# Tuning a nanobody against a Sphingomonas ParE toxin

The target was the Sphingomonas toxin ParE1/3/4, a member of a family found in bacterial toxin–antitoxin systems.

Target sequence: MTRSIWSASALADLGDIDRYFQDRSPDFARRVGASAIDAARLLADSPYLGPAFAGEIRKWSIRGTEYFILYRPVPDGVDIVRVMHSRRDTPHES

The binder, a 116-residue nanobody, started as: QVQLVESGGGLVQPGGRLRLSCAASGFTFSDYVVQWYRQSPGTERELVAAILDEDDGTDYGDSVKGRFTISRDNAKTTVYLEMNSLKPEDTATYYCSARGNGDRYWGRGTQVTVSS

Structure prediction before any mutation:
């Protein structure tokens, strides 16, 4: 049985997206969250499907949005590390 | 109407080879990840292979790595599974699945039997 485990940072990222779109497009934020959860389930079965991003971290673009998931394969699934906007997909120098 | 139709299954001797096809219609094929699963009676479905795009993004179950190759032809809306060095434990119903845009579709499956 495969699993996806969401880091505190990834959950906070979803919360930030929700707050940002609350007064603009709350339905869009909901779709991003739902798509991210669906992607996590896919990746739990196929952890190496997304391209390598940095070190053990892999990237998965959320179709129909400018957002992507950073995740790490683990023996029985994946750890979801971040949900980020693609204009900021360069690894941080800080 | 969404359809996934598997073909190419059959009876083959150990050490033999087969090529499965999954013909897709009714959706934008290039937007979907395609996976092959298999299931023997009394077991859960297990991932065999997955493919994101024609030239990139593949993954394989541990028991088939090095023996099976997944590929796709977006122009023909078809995914292939090349199965080499077949073993009796590869005997199963093989299912094609397409996943994307919050949707998941399944084919009806094709039987592969590896026996002398």
């Amino acid at each position: 049985m495969t699993r996806s485990i969401w880091s505190a940072s990834a959950l906070a990222d979803l919360g930030d997206i929700d707050r940002y779109f609350q007064d603009r497009s709350p339905d869009f934020a909901r779709r991003v969250g739902a798509s991210a959860i669906d992607a996590a389930r896919l990746l739990a079965d196929s952890p190496y499907l997304g391209p390598a991003f940095a070190g053990e971290i892999r990237k998965w673009s959320i179709r129909g949005t400018e957002y992507f998931i950073l995740y790490r394969p683990v023996p029985d699934g994946v750890d979801i590390v971040r949900v980020m906007h693609s204009r900021r997909d360069t690894p941080h120098e800080s | 109407q969404v359809q996934l139709v598997e073909s190419g299954g059959g009876l083959v001797q150990p050490g033999g080879r087969l090529r499965l096809s999954c013909a897709a219609s009714g959706f934008t094929f290039s937007d979907y990840v395609v996976q092959w699963y298999r299931q023997s009676p009394g077991t859960e479905r297990e991932l065999v292979a997955a493919i994101l795009d024609e030239d990139d993004g593949t993954d394989y179950g541990d028991s088939v790595k090095g023996r099976f190759t997944i590929s796709r032809d977006n122009a023909k809306t078809t995914v292939y599974l090349e199965m080499n060095s077949l073993k009796p434990e590869d005997t199963a119903t093989y299912y094609c699945s397409a996943r994307g845009n919050g949707d998941r579709y399944w084919g009806r499956g094709t039987q592969v039997t590896v026996s002398s």

The site spanned a target helix bearing Asp38, Leu42 and Asp45, the following loop with Ser46, Tyr48 and Leu49, a strand carrying Trp60, and a loop presenting Arg63. Numbering runs sequentially along each chain rather than by an antibody scheme.

All structures and changes in binding described here were computed, not measured. In each round, a script made substitutions in the best design so far.

## Round 1: L52T + G57N

In the binder's CDR2, Leu52 lay against target Leu49 and Trp60, while Gly57 grazed Leu49. Against the starting design, the computed outcome was positive for binding, and both substitutions were kept.

Thr52 retained both contacts, and Asn57 hydrogen-bonded to the Leu49 backbone. Binder Val33 lost Leu49, but Ala50 met it, and binder Asp53 and Glu54 formed salt bridges with target Arg63. The loop may have settled more snugly, though neither substitution could be credited alone.

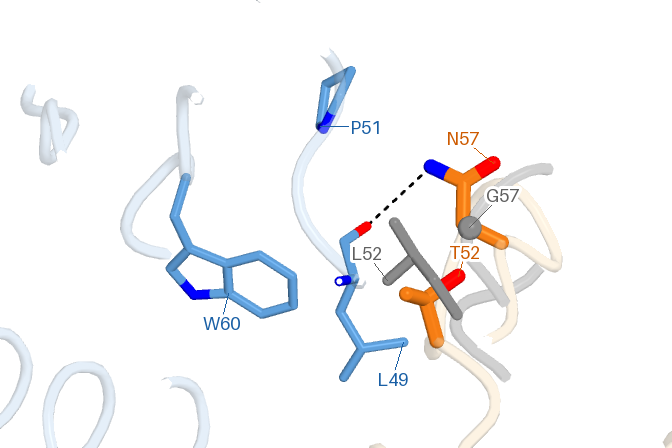
L52T + G57N beside target Leu49, Pro51 and Trp60, with old side chains gray, new ones orange and target residues blue. Only one of the repeated predictions is pictured each time, with dashes for its possible hydrogen bonds; the text follows the consensus of the predictions, so the two can differ.

## Round 2: G102Y + R104S

In CDR3, Gly102 and Arg104 only brushed target Asp38 and Asp45, respectively. The binder bearing these substitutions was predicted to underperform the best design so far.

Tyr102 reached target Arg31 and Ser35, while Ser104 made no lasting contact and binder Arg99 lost its salt bridge to Asp38. The bulky ring may have shifted the loop, or removing a positive charge near an acidic helix may have hurt.

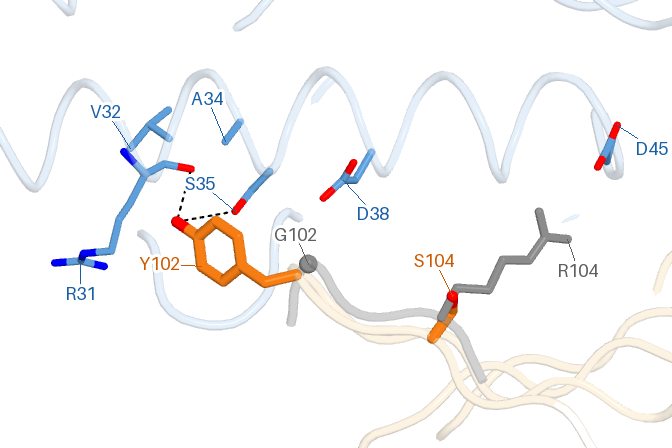
G102Y + R104S with target Arg31, Ala34, Ser35, Asp38 and Asp45.

## Round 3: D31R + V33F

In CDR1, Asp31 formed a salt bridge with target Arg63, and Val33 rested on target Leu42 and Trp60. The prediction for this pair was much worse binding.

No reliable pose emerged. Charge repulsion from Arg63 and crowding by the phenylalanine were both plausible causes.

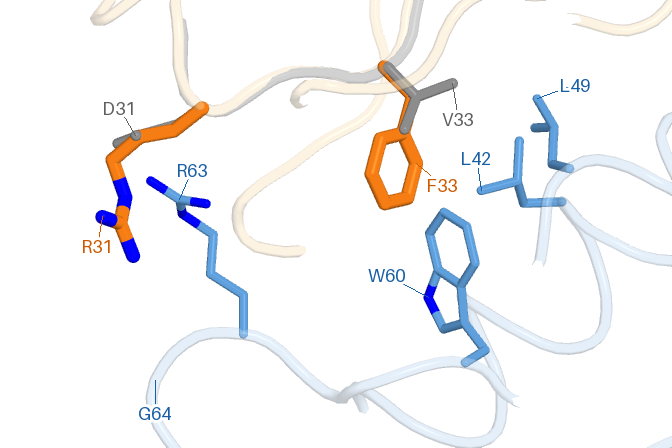
D31R + V33F laid onto the earlier design's pose, near target Leu42, Trp60 and Arg63.

## Round 4: G102T

Binder Gly102 made only glancing contact with target Asp38. Compared with the best design so far, G102T was computed to help binding, and it was carried forward.

Thr102 nestled against target Ala34. Its neighbour Asn101 now touched target Ser35 and hydrogen-bonded to the Arg63 backbone. A small branched residue probably steadied CDR3 without demanding the room that tyrosine needed.

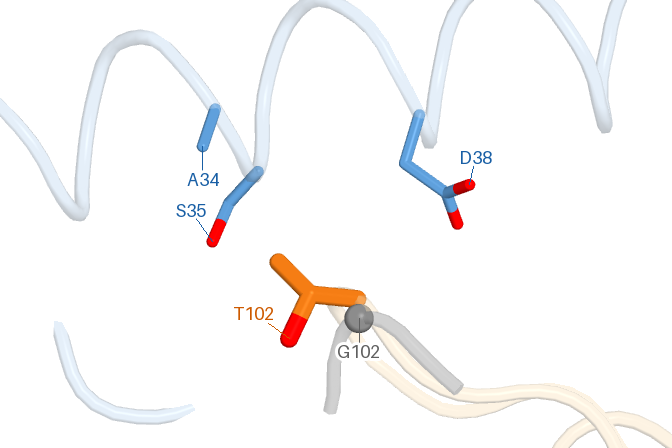
G102T beside target Ala34, Ser35 and Asp38.

## Round 5: I51L + N101K

Ile51 in CDR2 skimmed target Leu49, while Asn101 held target Ser35 and the Arg63 backbone. This variant fell far below the best design so far in the prediction.

It could not be placed confidently on the target. Lysine may have been a poor replacement for a short amide near a positive arginine, although I51L could also have contributed.

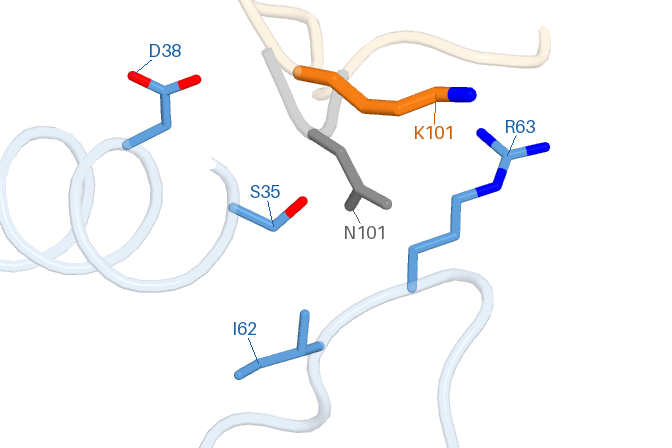
N101K near target Ser35, Asp38, Ile62 and Arg63.

## Round 6: D31K + T58H

Binder Asp31 was still paired with target Arg63, and Thr58 in CDR2 sat at the fringe of target Tyr48 and Leu49. The computed verdict was weaker binding.

Lys31 made a backbone hydrogen bond to Arg63 in place of the salt bridge, and His58 remained peripheral. Placing like charges together was the likelier problem, as suspected for D31R.

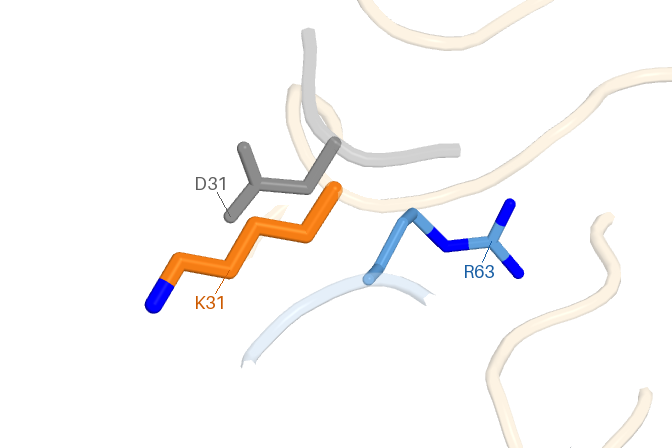
D31K beside target Arg63.

## Round 7: Q35L + D59S

Gln35 in CDR1 touched target Leu42 and hydrogen-bonded to Ser46. Asp59 in CDR2 lay along target Ser46, Tyr48 and Leu49, bonding to the Tyr48 backbone. The modelled effect on binding was strongly negative.

No dependable pose was found. Two polar anchors on the same target loop had changed together, so their effects could not be separated here.

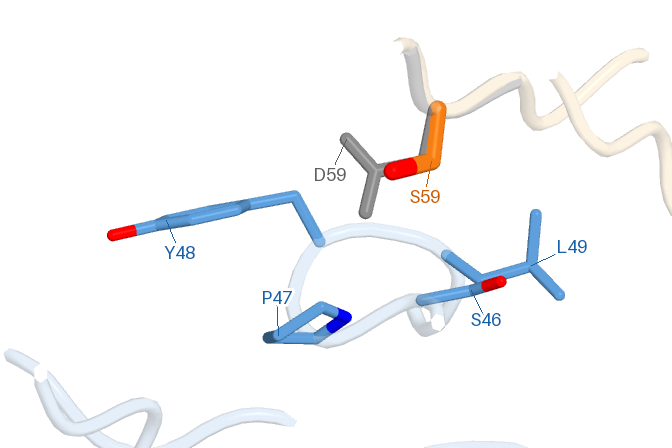
D59S laid onto the earlier design's pose, by target Ser46, Pro47, Tyr48 and Leu49.

## Round 8: A50G + G100T

Ala50 in CDR2 pressed against target Leu49, and Gly100 in CDR3 grazed target Asp38. The binder carrying both substitutions was expected to bind far less well than the best design so far.

Gly50 largely let go of Leu49, although binder Asn57 now leaned on it. Thr100 only brushed Asp38 and Arg63. Losing the alanine methyl group may have left a gap, with little gained in CDR3.

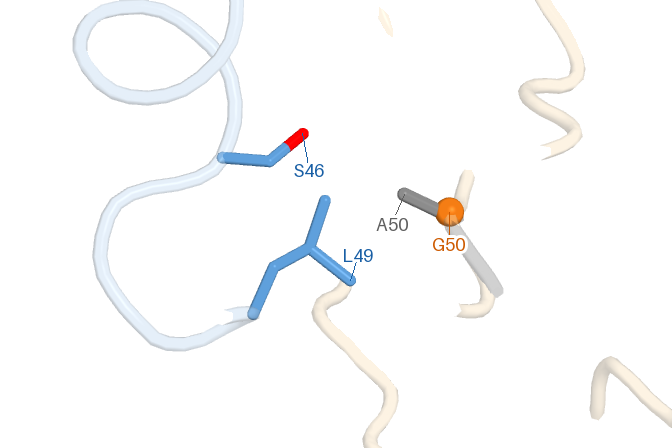
A50G near target Ser46 and Leu49.

## Round 9: G100Y + N101Q

Binder Gly100 lay at the edge of target Asp38, and Asn101 engaged target Ser35 and the Arg63 backbone. The prediction came out much worse.

Tyr100 scarcely reached Arg63, and Gln101 lost the hydrogen bond and the close fit to Ser35. Glutamine's extra methylene may have carried the same amide out of position.

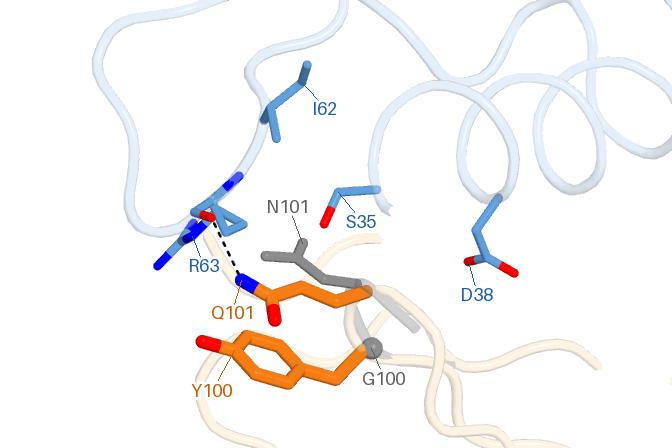
G100Y + N101Q with target Ser35, Asp38, Ile62 and Arg63.

## Round 10: D59S

Binder Asp59, which lined the target's Ser46–Leu49 loop and bonded to the Tyr48 backbone, was now changed alone. The computed result was a large loss of binding.

Again there was no trustworthy pose, so D59S sufficed to explain round 7. Serine probably lacked the reach and charge to engage that backbone as a carboxylate could.

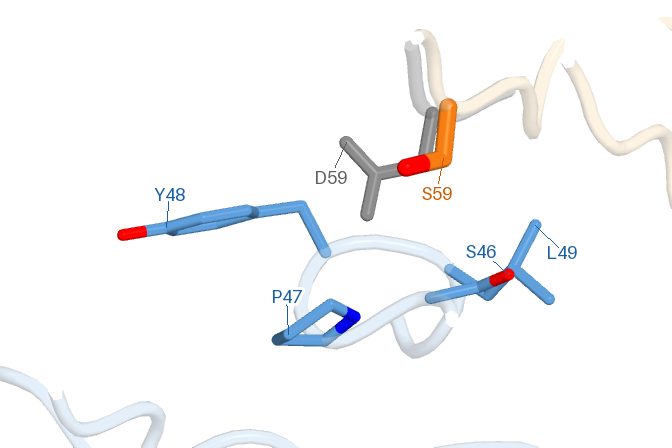
D59S beside target Ser46, Pro47, Tyr48 and Leu49.

## Round 11: Q35A

Binder Gln35 spanned target Leu42 and Ser46. The alanine variant was predicted to trail the best design so far by a wide margin.

Ala35 had no persistent contact with the target. Glutamine apparently did double duty, laying its stem on the leucine while its amide bonded to the serine.

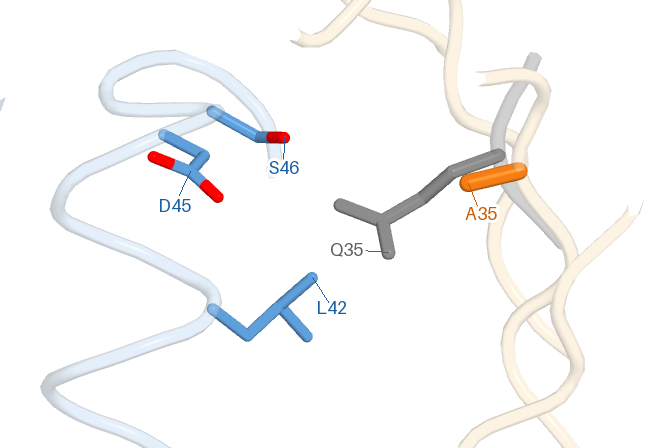
Q35A near target Leu42, Asp45 and Ser46.

## Round 12: E54D + G100Y

Binder Glu54 no longer had a stable target partner, and Gly100 just brushed target Asp38. The computed verdict was better binding, and both substitutions were kept.

Asp54 also stayed clear of the target, but Tyr100 lay against Arg63, and binder framework Leu47 gained contact with target Asp45. Binder Asp31 lost Arg63, showing that its salt bridge was dispensable here. Aromatic rings pair well with arginine, making Tyr100 the likelier contributor, though it was not tested alone. This also cast suspicion on N101Q in round 9.

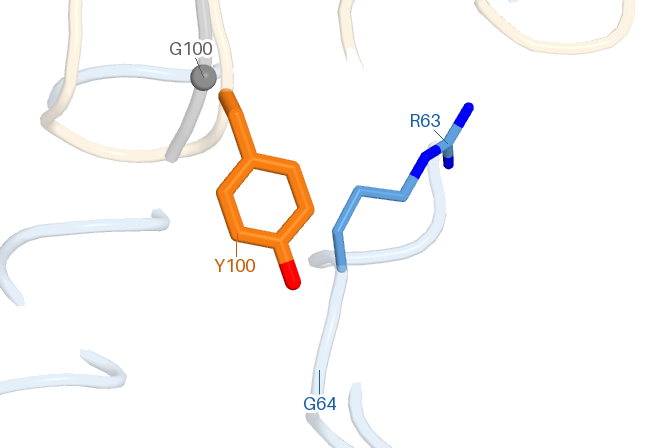
G100Y beside target Arg63 and Gly64.

## Round 13: N57G + Y100D

Binder Asn57 by now only skimmed target Leu49 and Pro51, while Tyr100 rested on target Arg63. Against the new best design, the modelled outcome was sharply negative.

Gly57 stayed marginal, and Asp100 found no steady partner despite its complementary charge. Binder Asp31 regained Arg63, but binder Tyr37 and Leu47 lost packing against target Asp45, and Thr102 left target Ala34. The ring may have helped seat the wider interface, though glycine could also have loosened CDR2.

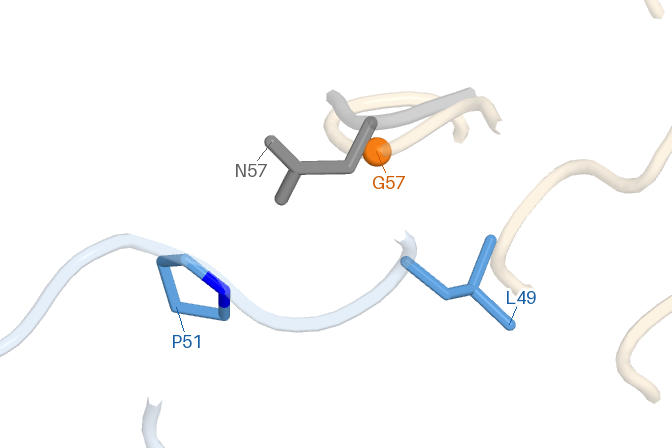
N57G near target Leu49 and Pro51.

## Round 14: A50T + T102R

Binder Ala50 touched target Leu49, and Thr102 lay on target Ala34 and Asp38. The binder bearing this pair greatly underperformed the best design so far in the prediction.

Thr50 added a hydrogen bond to target Ser46, but Arg102 approached the like-charged target Arg41. Binder Val33 and Gln35 lost their hold on target Trp60 and Leu42, respectively, and binder Tyr37 lost its hydrogen bond to Asp45. Repulsion, crowding at position 50, or both may have displaced the binder.

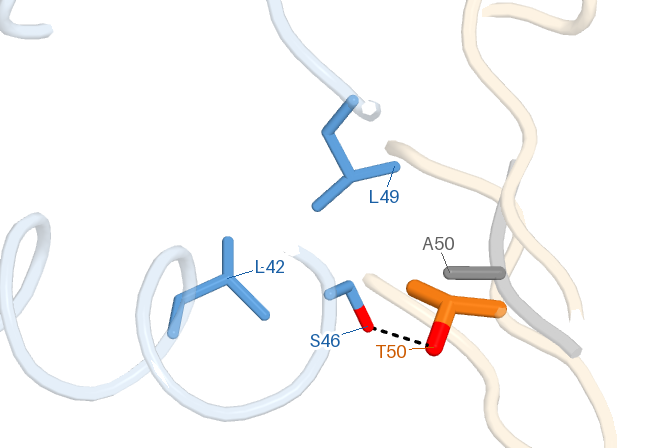
A50T with target Leu42, Ser46 and Leu49.

## Round 15: Q35Y

Binder Gln35 still packed against target Leu42 and bonded to Ser46. With tyrosine there, predicted binding was far worse.

The pose could not be determined with confidence. Together with the alanine result, this suggested a space that needed filling but suited a slender polar chain better than a rigid ring.

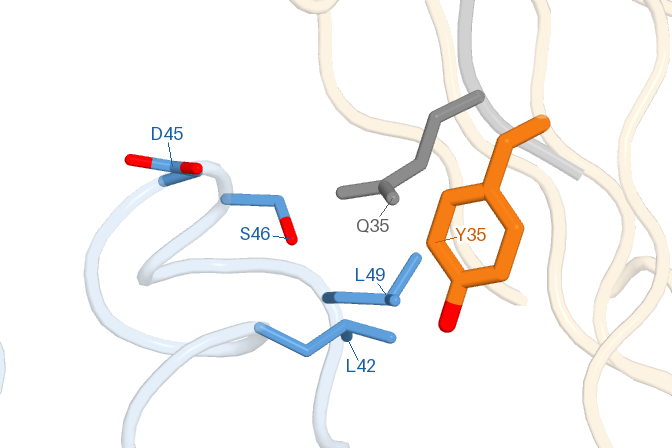
Q35Y near target Leu42, Asp45, Ser46 and Leu49.

## Round 16: D53K + N57L

Binder Asp53 formed a salt bridge with target Arg63, and Asn57 lightly touched target Leu49 and Pro51. The computed effect was strongly unfavorable for binding.

Leu57 gained contact with Pro51, but Lys53 sat directly against Arg63. Turning attraction into repulsion probably outweighed the added hydrophobic contact.

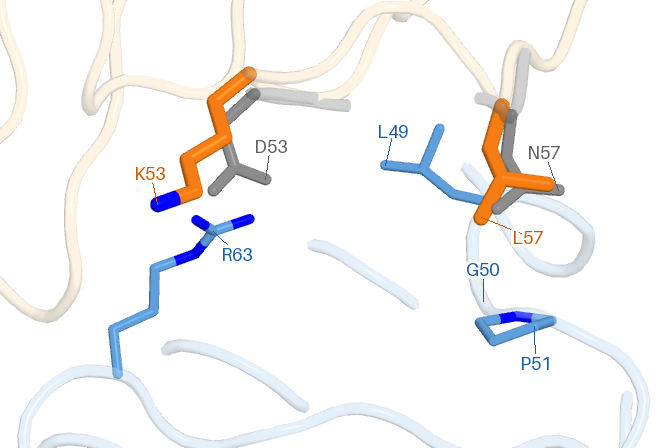
D53K + N57L with target Leu49, Pro51 and Arg63.

## Round 17: T52Y + R99Y

Binder Thr52 lay against target Leu49 and Trp60. Arg99 touched target Leu42 and held Asp38 through a salt bridge and a backbone hydrogen bond. The double tyrosine variant was predicted to do far worse than the best design so far.

No convincing pose resulted. Either ring may have been too bulky for its place in the interface.

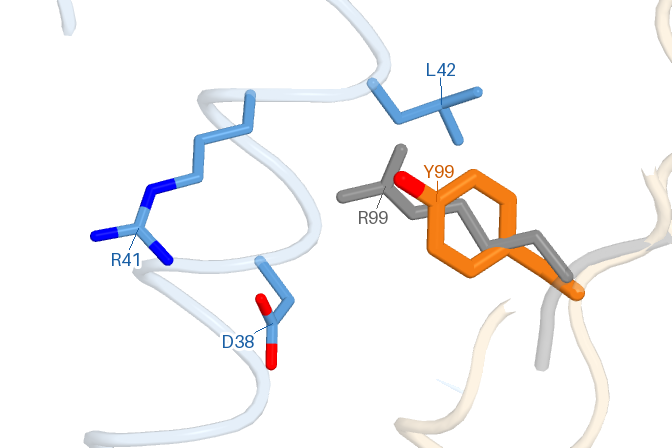
R99Y laid onto the earlier design's pose, near target Asp38, Arg41 and Leu42.

## Round 18: T52S + D59E

Binder Thr52 bridged target Leu49 and Trp60, and Asp59 ran along the target's Ser46–Leu49 loop. The prediction was weaker binding.

Ser52 kept Leu49 but lost Trp60, while Glu59 hydrogen-bonded to the backbones of Tyr48 and Leu49. Binder Tyr37 and Leu47 lost packing against target Asp45. The missing threonine methyl group was a plausible cause.

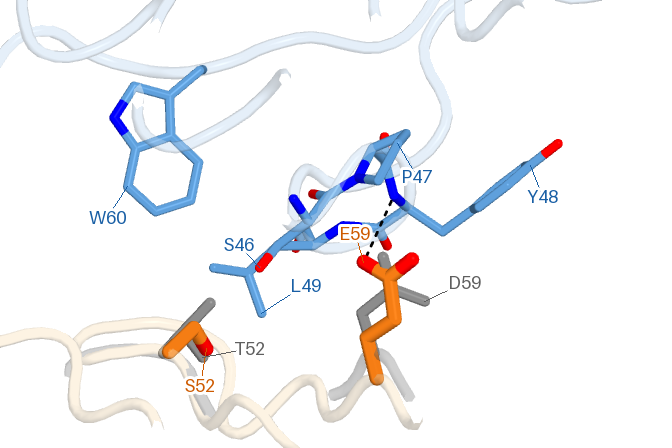
T52S + D59E with target Ser46, Tyr48, Leu49 and Trp60.

## Round 19: D59E + R99A

Binder Asp59 bonded to the target Tyr48 backbone, and Arg99 engaged target Asp38 and Leu42. The computed outcome was essentially flat for binding, and the variant was not adopted.

Glu59 again bonded to the Tyr48 and Leu49 backbones and also touched target Pro47. Ala99 gave up Asp38 and only grazed Leu42, while binder Gln35 and Leu47 lost packing against target Leu42 and Asp45, respectively. Either the Arg99 salt bridge mattered less than it appeared to, or Glu59 compensated. Glutamate seemed tolerated, pointing toward T52S as the trouble in round 18.

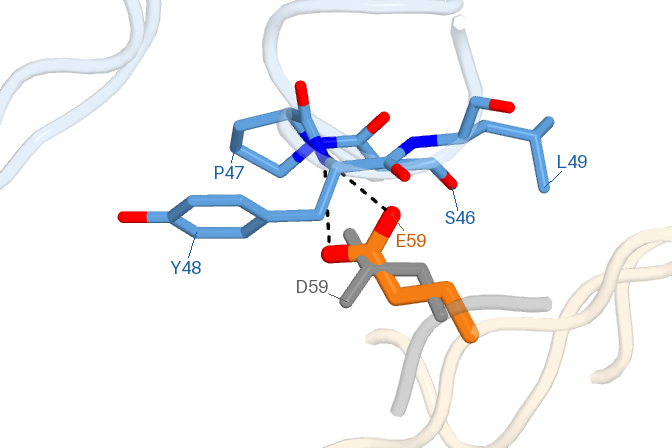
D59E beside target Ser46, Pro47, Tyr48 and Leu49.

## The final design

The best design overall came from round 12 and carried L52T + E54D + G57N + G100Y + G102T. It was predicted to bind far better than the starting nanobody, with a confidently modelled interface.

Final sequence: QVQLVESGGGLVQPGGRLRLSCAASGFTFSDYVVQWYRQSPGTERELVAAITDDDDNTDYGDSVKGRFTISRDNAKTTVYLEMNSLKPEDTATYYCSARYNTDRYWGRGTQVTVSS

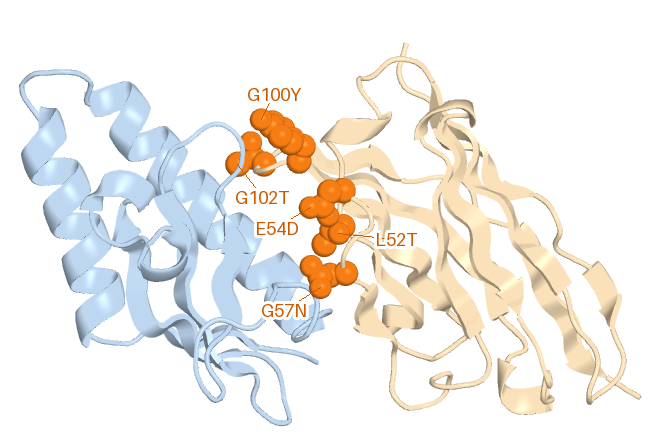
The final complex, with the target pale blue, the binder pale orange and side chains that differ from the start as orange spheres.

## What this target wants from a binder

The clearest predicted requirements lay around target Leu42 and the Ser46–Leu49 loop: glutamine at binder position 35 and a carboxylate at 59, each supported by single substitutions. Binder Tyr37 and Leu47 flanked these by engaging target Asp45. Over target Leu49 and Trp60, the predictions favored compact side chains with some nonpolar surface, namely binder Val33, Ala50 and Thr52.

Around target Arg63, they favored an acid at binder position 53, an aromatic ring at 100 and a short amide at 101, although this evidence came from paired substitutions. Along the target helix, threonine at binder position 102 improved on glycine, while Arg99 paired with target Asp38 but may have been replaceable.

The predictions argued against positive charges near target Arg63 or Arg41, large rings at binder positions 33, 35, 52, 99 or 102, and trimming the side chains at 35, 50, 52 or 59. A new contact was no guarantee of a predicted gain, especially when contacts elsewhere were lost with it.